The target is dihydrofolate reductase.

Target sequence: MNGKIILNLAISLDGYIADKNGGFDWIVGDGHSTLNTENKWDYDKFLENIDVVVMGRNCYDQNFHNDYKNKDVYITTSKNIADYENYHFISGNICKTINDLKNEGKNIFLFGGGHMIDDFIKADIIDEYIIGIIPTILGSGRKLFLENNPKIDLNLQYYSVENGIVVMKYSKRNK

Starting minibinder sequence: GEKTFSEAREDFAPEVEKAKNEEEYEAVMREAIRYFSEFAENSDDDDDDDDDDDDGVFFVSSSWGFMQMLRNRFEKRMKKQ

Backbone model:
């Protein structure tokens, strides 16, 4: 049975994952709870179902891999770095390598960065898009969805609202 | 700076654990977000890596997960009151 490749991140209402200065002070709710759903997004429960985390070299250099000591972590890099513990350094066709892990039954969290995410979107191999919509129009910055993506049809599987932040899980419609 | 983003982030985790209500939690998180945004602007890693992320983009992705983890811990703590 195949696993899943899962994207999970915040996005502004107008499609950005970072403002033009790289800041994230915009990732806040609007302070209004009137529309809060009873169900809330549970990030810890999401992580319990993850076998593999994939991140870029810059993420590794900032020690984000230390959050995932109990997972297999794949770090993308052009440099020849020996694997150690649960940390695997890979290059070449990253999408193929990770898709092979999915076909072995692994659930994979695409941590980042933005260039790697774009490669996976363009290859159309992301199974679930978990998107937190932040109640802000940023106007500029780094877009999640660049140009020249395939058309990807989705099903809504889950939503929650907390203080103006809408978390949605979409699954890919292909069968 | 001498600290990575992940190390600086851990400095705020104890302060979040001290929050006793929603108002205190939001105040601590606003302060932490402001600090990390300034840290992201001052953190520039000019590497020859194949990964073409800028520092700000990976900060947002990791900050979202970290914020959700802290929120879950806070909510679980409030339920045990």

All structures and binding effects described here are computed predictions, not experimental measurements.

## Mutant 1: position 26

With histidine in place of the binder's Glu26, predicted affinity increases. The glutamate, in helix 2, only grazes target Asn163, whereas the histidine rests against target Asp30 and Gly31. Removing a negative charge plausibly makes this acidic loop easier to approach. This mutant becomes the running best.

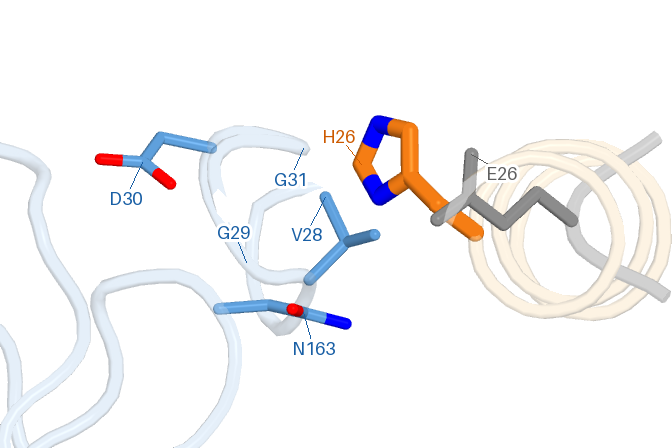
Histidine (orange) in place of Glu26 (gray), with target residues including Asp30, Gly31 and Asn163 in blue. Each close-up shows one of several predicted models, with close polar atoms joined by dashes; the text goes by what most predictions agree on, which may be fewer bonds.

## Mutant 2: position 56

Isoleucine in place of Gly56, in the binder's helix 3, is predicted to impair binding. The glycine lies just within reach of target Ala18 and Gly22. The mutant cannot be placed reliably on the target, so no new contacts can explain the loss. The running best is unchanged.

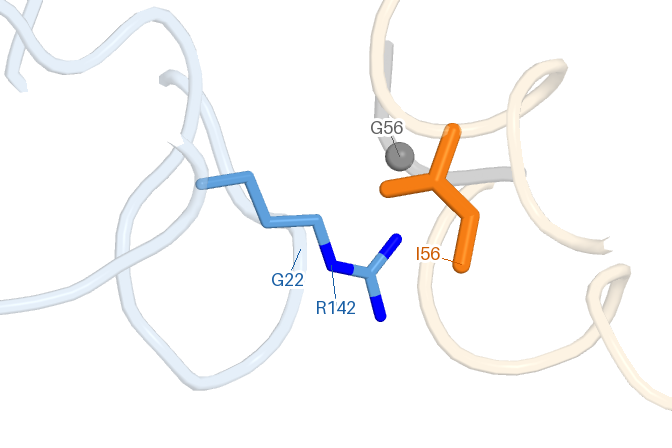
Isoleucine in place of Gly56, with target Gly22 and Arg142.

## Mutant 3: positions 61 and 64

Helix 3 takes leucine in place of Ser61 and phenylalanine in place of Trp64, and predicted affinity falls sharply. In the running best, the serine hydrogen-bonds to the backbone of target Phe111, while the tryptophan bonds to target Asn8 and lies against largely nonpolar strand residues. Neither new side chain can form such bonds, which may matter, but the mutant's modelled position is too uncertain to tell. Both mutations are dropped.

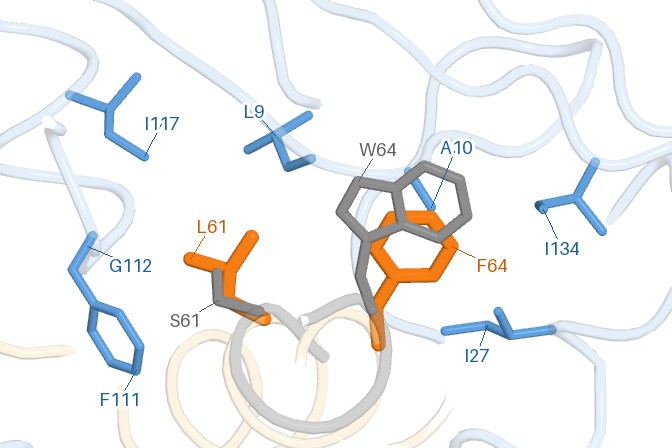
Leucine in place of Ser61 and phenylalanine in place of Trp64, with target Leu9, Ala10 and Phe111.

## Mutant 4: position 72

Threonine in place of Asn72, in helix 3, is predicted to boost binding greatly. The asparagine hydrogen-bonds to the target backbone at Tyr43 and Asp44. The threonine bonds at Trp41 and Tyr43 instead and sits against target Asp42, which gains a salt bridge to binder Lys76. The shorter side chain may seat the helix better along this stretch. The mutation is carried forward.

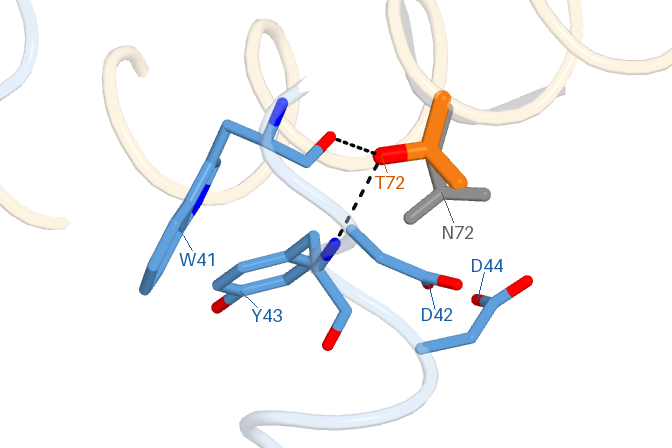
Threonine in place of Asn72, with target Trp41, Asp42, Tyr43 and Asp44.

## Mutant 5: positions 47 and 48

Asparagines in place of Asp47 and Asp48 leave predicted affinity about the same. In this binder loop, Asp47 has no lasting partner and Asp48 merely brushes target Arg57 and Lys79. Neither asparagine engages the target, so these charges seem dispensable. The mutations are not kept.

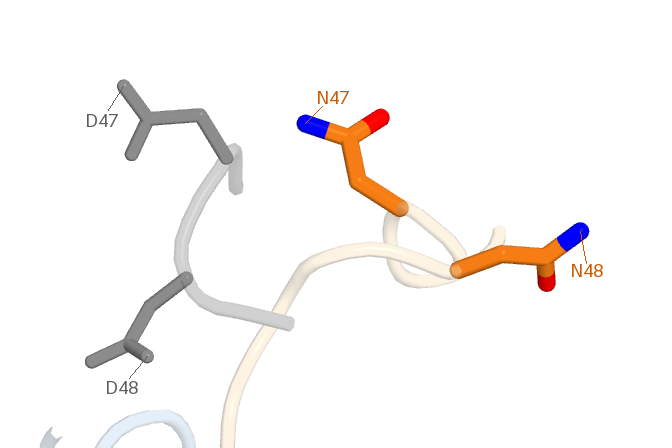
Asparagines in place of Asp47 and Asp48, with the old binder overlaid on the new pose and no target residue close enough to draw.

## Mutant 6: positions 9 and 50

With glutamate in place of Arg9 and threonine in place of Asp50, predicted affinity decreases steeply. The arginine, in helix 1, forms a salt bridge with target Asp67, and the loop aspartate hydrogen-bonds to target Ser78. Neither replacement holds a contact. Glutamate may also be repelled by Asp67, though the effects of the two mutations cannot be separated. Both are discarded.

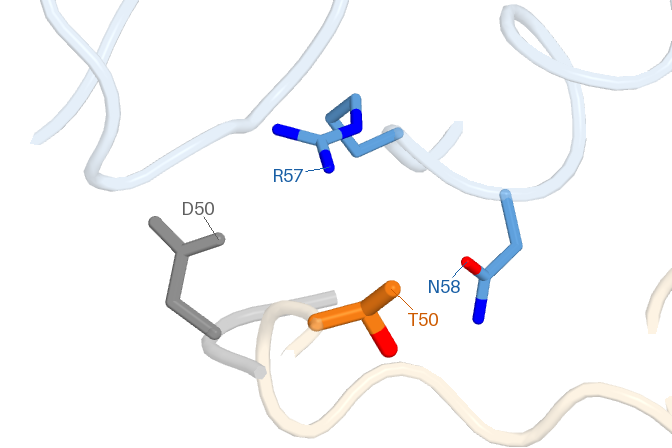
Threonine in place of Asp50, with target Arg57 and Asn58 and the old binder overlaid on the new pose.

## Mutant 7: positions 33, 41 and 59

This mutant has methionine in place of Ile33, glutamine in place of Glu41 and tyrosine in place of Phe59, and its predicted affinity rises. In helix 3, the tyrosine preserves the ring's packing against target Phe24, Gln62 and Phe64 and adds a hydrogen bond to Gln62. An aromatic patch with a polar edge plausibly suits it.

In helix 2, the methionine keeps contact with target Phe24 but not Asp25, and the glutamine skims target Asn21 and Gly23, where the glutamate had no partner. Binder Asp51 also gains a salt bridge to target Arg57. No single mutation can take the credit, and all three enter the running best.

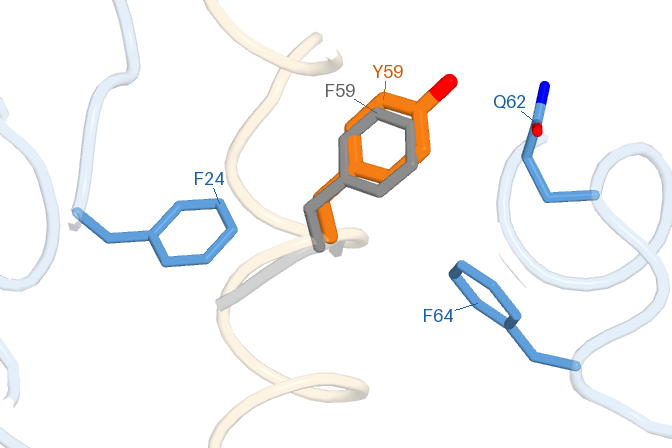
Tyrosine in place of Phe59, with target Phe24, Gln62 and Phe64.

## Mutant 8: position 52

Predicted affinity holds steady with glycine in place of Asp52 in the binder's loop. The aspartate hardly meets the target, while the glycine's backbone hydrogen-bonds to target His115. However, binder Asp51 loses its bonds to target Arg57 and Thr77, perhaps cancelling the gain. Asp52 stays.

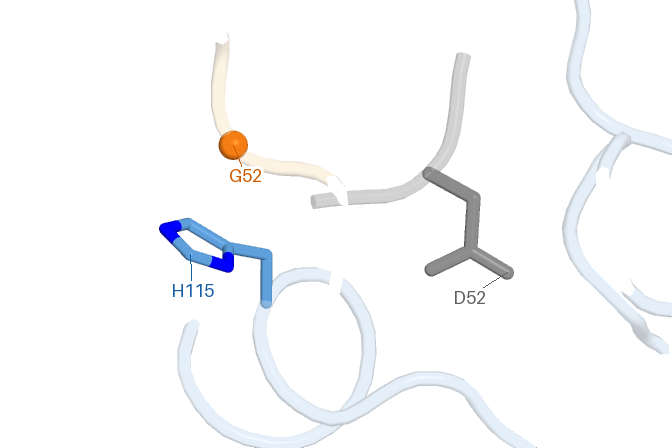
Glycine in place of Asp52, with target His115 and the old binder overlaid on the new pose.

## Mutant 9: position 58

Isoleucine in place of Phe58, in helix 3, makes little difference to predicted binding. It retains the ring's contacts with target Asn58, Cys59 and Phe64, though not with Gln62. A smaller hydrophobic side chain appears sufficient here, but the running best keeps phenylalanine.

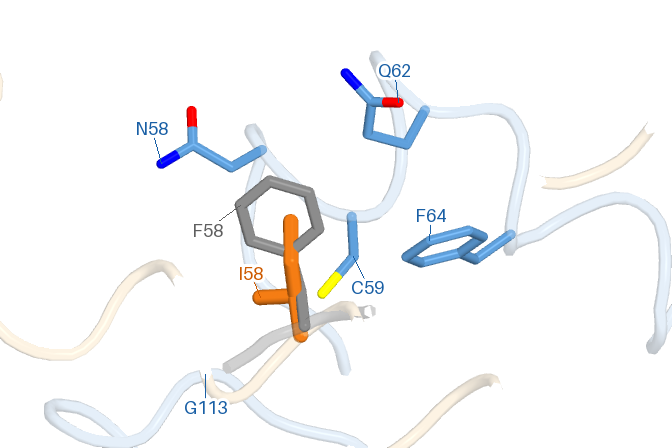
Isoleucine in place of Phe58, with target Asn58, Cys59, Gln62 and Phe64.

## Mutant 10: position 75

With asparagine in place of Glu75, late in helix 3, predicted affinity is essentially unchanged. The glutamate forms a salt bridge with target Lys40 but sits near the like-charged target Glu162. The asparagine gives up the bridge and hydrogen-bonds to Glu162. Losing an attraction and relieving a repulsion may balance out, and the mutation is set aside.

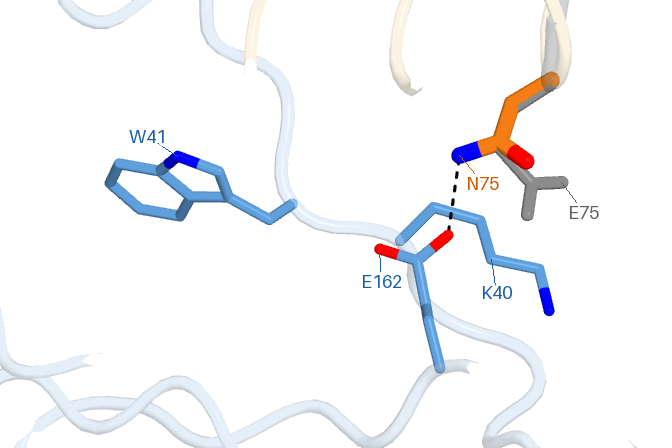
Asparagine in place of Glu75, with target Lys40, Trp41 and Glu162.

## Mutant 11: positions 62 and 75

Asparagine in place of Ser62 and aspartate in place of Glu75, both in helix 3, are together predicted to leave binding much as it is. The asparagine stays against target Phe64 and adds a hydrogen bond to target Asp67. The aspartate loses the salt bridge to target Lys40 yet remains near target Glu162, which loses its own bridge to binder Arg71. Gains may offset losses, and neither mutation is retained.

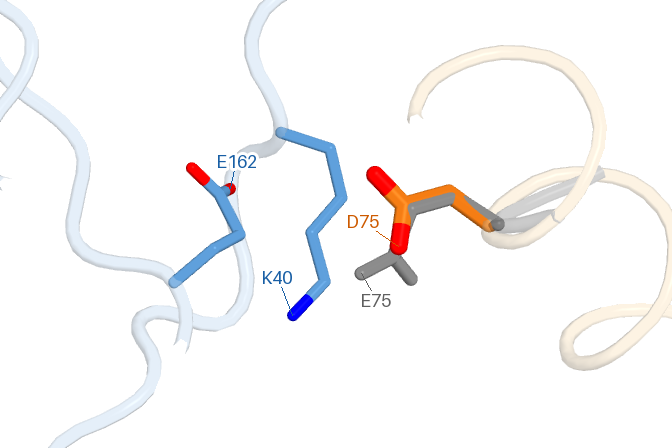
Aspartate in place of Glu75, with target Lys40 and Glu162.

## Mutant 12: positions 6 and 56

Glutamine in place of Ser6, combined with isoleucine in place of Gly56, is predicted to improve binding. In helix 1, the serine scarcely reaches the target, but the longer glutamine bonds to the backbone of target Gln62 and leans on Asn63. The isoleucine nestles against target Ala18, Gly22, Phe24 and Arg142, a surface that glycine leaves mostly untouched.

The same isoleucine lowers predicted affinity in mutant 2, so its effect seems to depend on Gln6 or on the mutations adopted in between. The pair joins the running best.

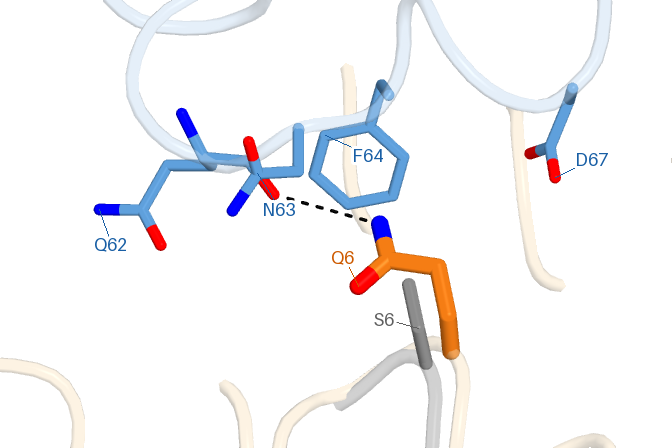
Glutamine in place of Ser6, with target Gln62, Asn63, Phe64 and Asp67.

## Mutant 13: position 58

On the new running best, isoleucine in place of Phe58 again leaves predicted affinity level. Contacts with target Asn58, Cys59 and Phe64 survive, while those with Gln62 and Phe111 go. In the binder's loop, Asp54 gains hydrogen bonds to the target backbone as Asp51 loses contacts. Phe58 remains.

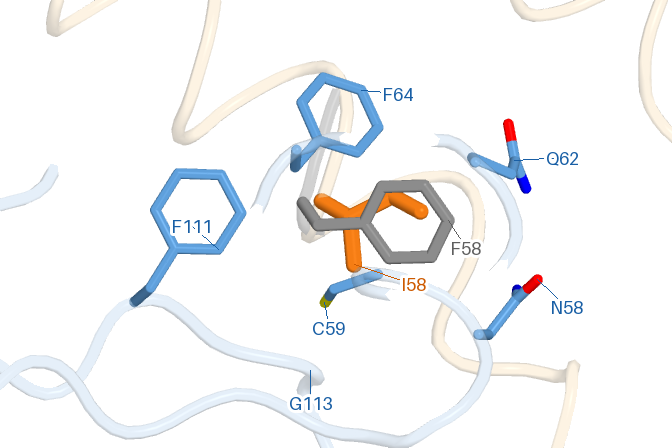
Isoleucine in place of Phe58, with target Asn58, Cys59, Phe64 and Phe111.

## Mutant 14: positions 53 and 54

Alanine in place of Asp53 and methionine in place of Asp54 produce no clear shift in predicted affinity. These loop aspartates respectively hydrogen-bond to the target backbone from Gly113 to His115 and pair with target Arg142. Afterward, the alanine has no stable partner and the methionine simply touches target Gly114. The contacts do not explain why this costs so little. The aspartates are kept.

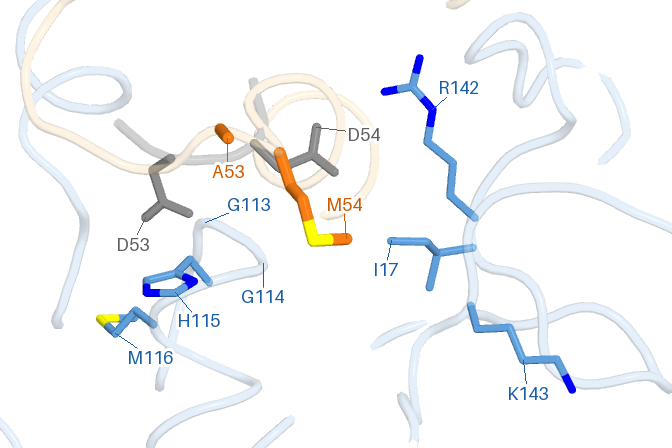
Alanine in place of Asp53 and methionine in place of Asp54, with target Gly113, Gly114, His115 and Arg142.

## Mutant 15: positions 56 and 58

Predicted binding is about the same with valine in place of Ile56 and methionine in place of Phe58. Of the isoleucine's target partners, valine retains only Gly22, while methionine keeps all of the ring's except Phe111. This end of helix 3 seems to tolerate different hydrophobic shapes. The running best stands.

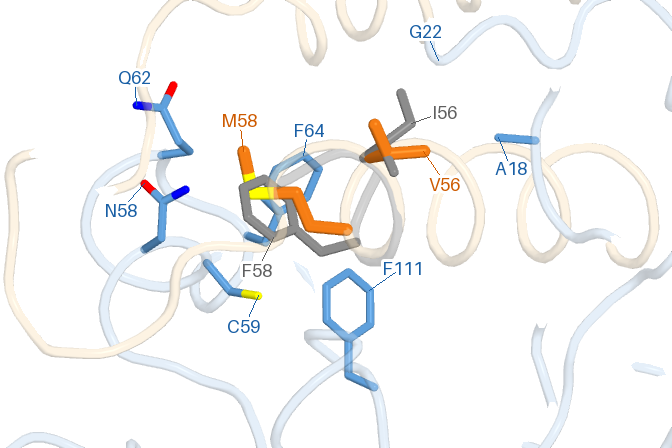
Valine in place of Ile56 and methionine in place of Phe58, with target Ala18, Gly22, Cys59 and Phe64.

## Mutant 16: positions 37, 55 and 64

Together, asparagine in place of Ser37, glutamate in place of Asp55 and phenylalanine in place of Trp64 are predicted to diminish binding. Each removes a hydrogen bond to the target: position 37 in helix 2 to the Asp25 backbone, and positions 55 and 64 in helix 3 to Asn58 and Asn8. The smaller ring also loses touch with target Ile165 and Val167. Both mutants with phenylalanine here fare worse, suggesting that tryptophan matters, although neither isolates it. None of the three is adopted.

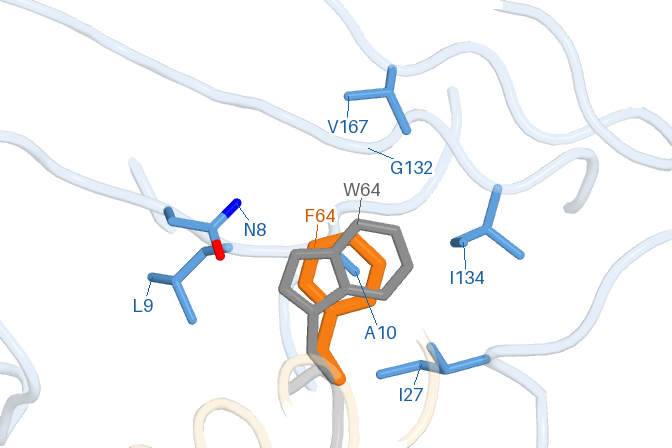
Phenylalanine in place of Trp64, with target Asn8, Leu9, Ala10 and Val167.

## Mutant 17: position 57

Isoleucine in place of Val57, in helix 3, has no appreciable effect on predicted affinity. Both side chains sit against target Ile17, Gly113 and Gly114, so the extra carbon finds no new partner. Valine stays.

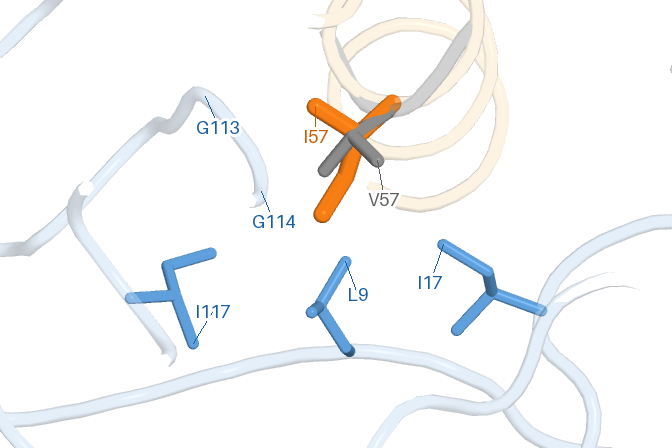
Isoleucine in place of Val57, with target Ile17, Gly113 and Gly114.

## What the predictions favor

The overall best is mutant 12, with a confidently modelled interface and far higher predicted affinity than the starting binder. It carries Gln6, His26, Met33, Gln41, Ile56, Tyr59 and Thr72.

Final sequence: GEKTFQEAREDFAPEVEKAKNEEEYHAVMREAMRYFSEFAQNSDDDDDDDDDDDDIVFYVSSSWGFMQMLRTRFEKRMKKQ

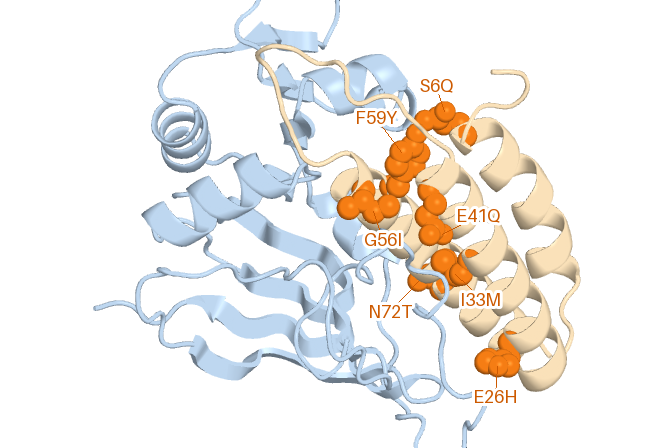
The final complex, with the target pale blue, the binder pale orange and side chains that differ from the start as orange spheres.

The predictions favor an interface built around helix 3: tryptophan at 64 against the target's strands, an aromatic ring at 59 beside target Phe24 and Phe64, and a hydrophobic residue at 58, where phenylalanine, isoleucine and methionine all serve. The clearest single gains are threonine at 72, which bonds to the target backbone, and histidine rather than glutamate at 26, beside target Asp30. Binder Tyr59, Gln6 and Ile56 are favored only as parts of combinations.

The predictions discourage shrinking binder Trp64, putting a bulky nonpolar residue at 61, reversing the charge of Arg9 opposite target Asp67, and disturbing the hydrogen bonds from positions 37, 50 and 55, although each warning rests on combined mutations. Binder positions 47, 48, 52 to 54 and 75 tolerate losing their charge, so a modelled salt bridge alone does not show that a residue is needed.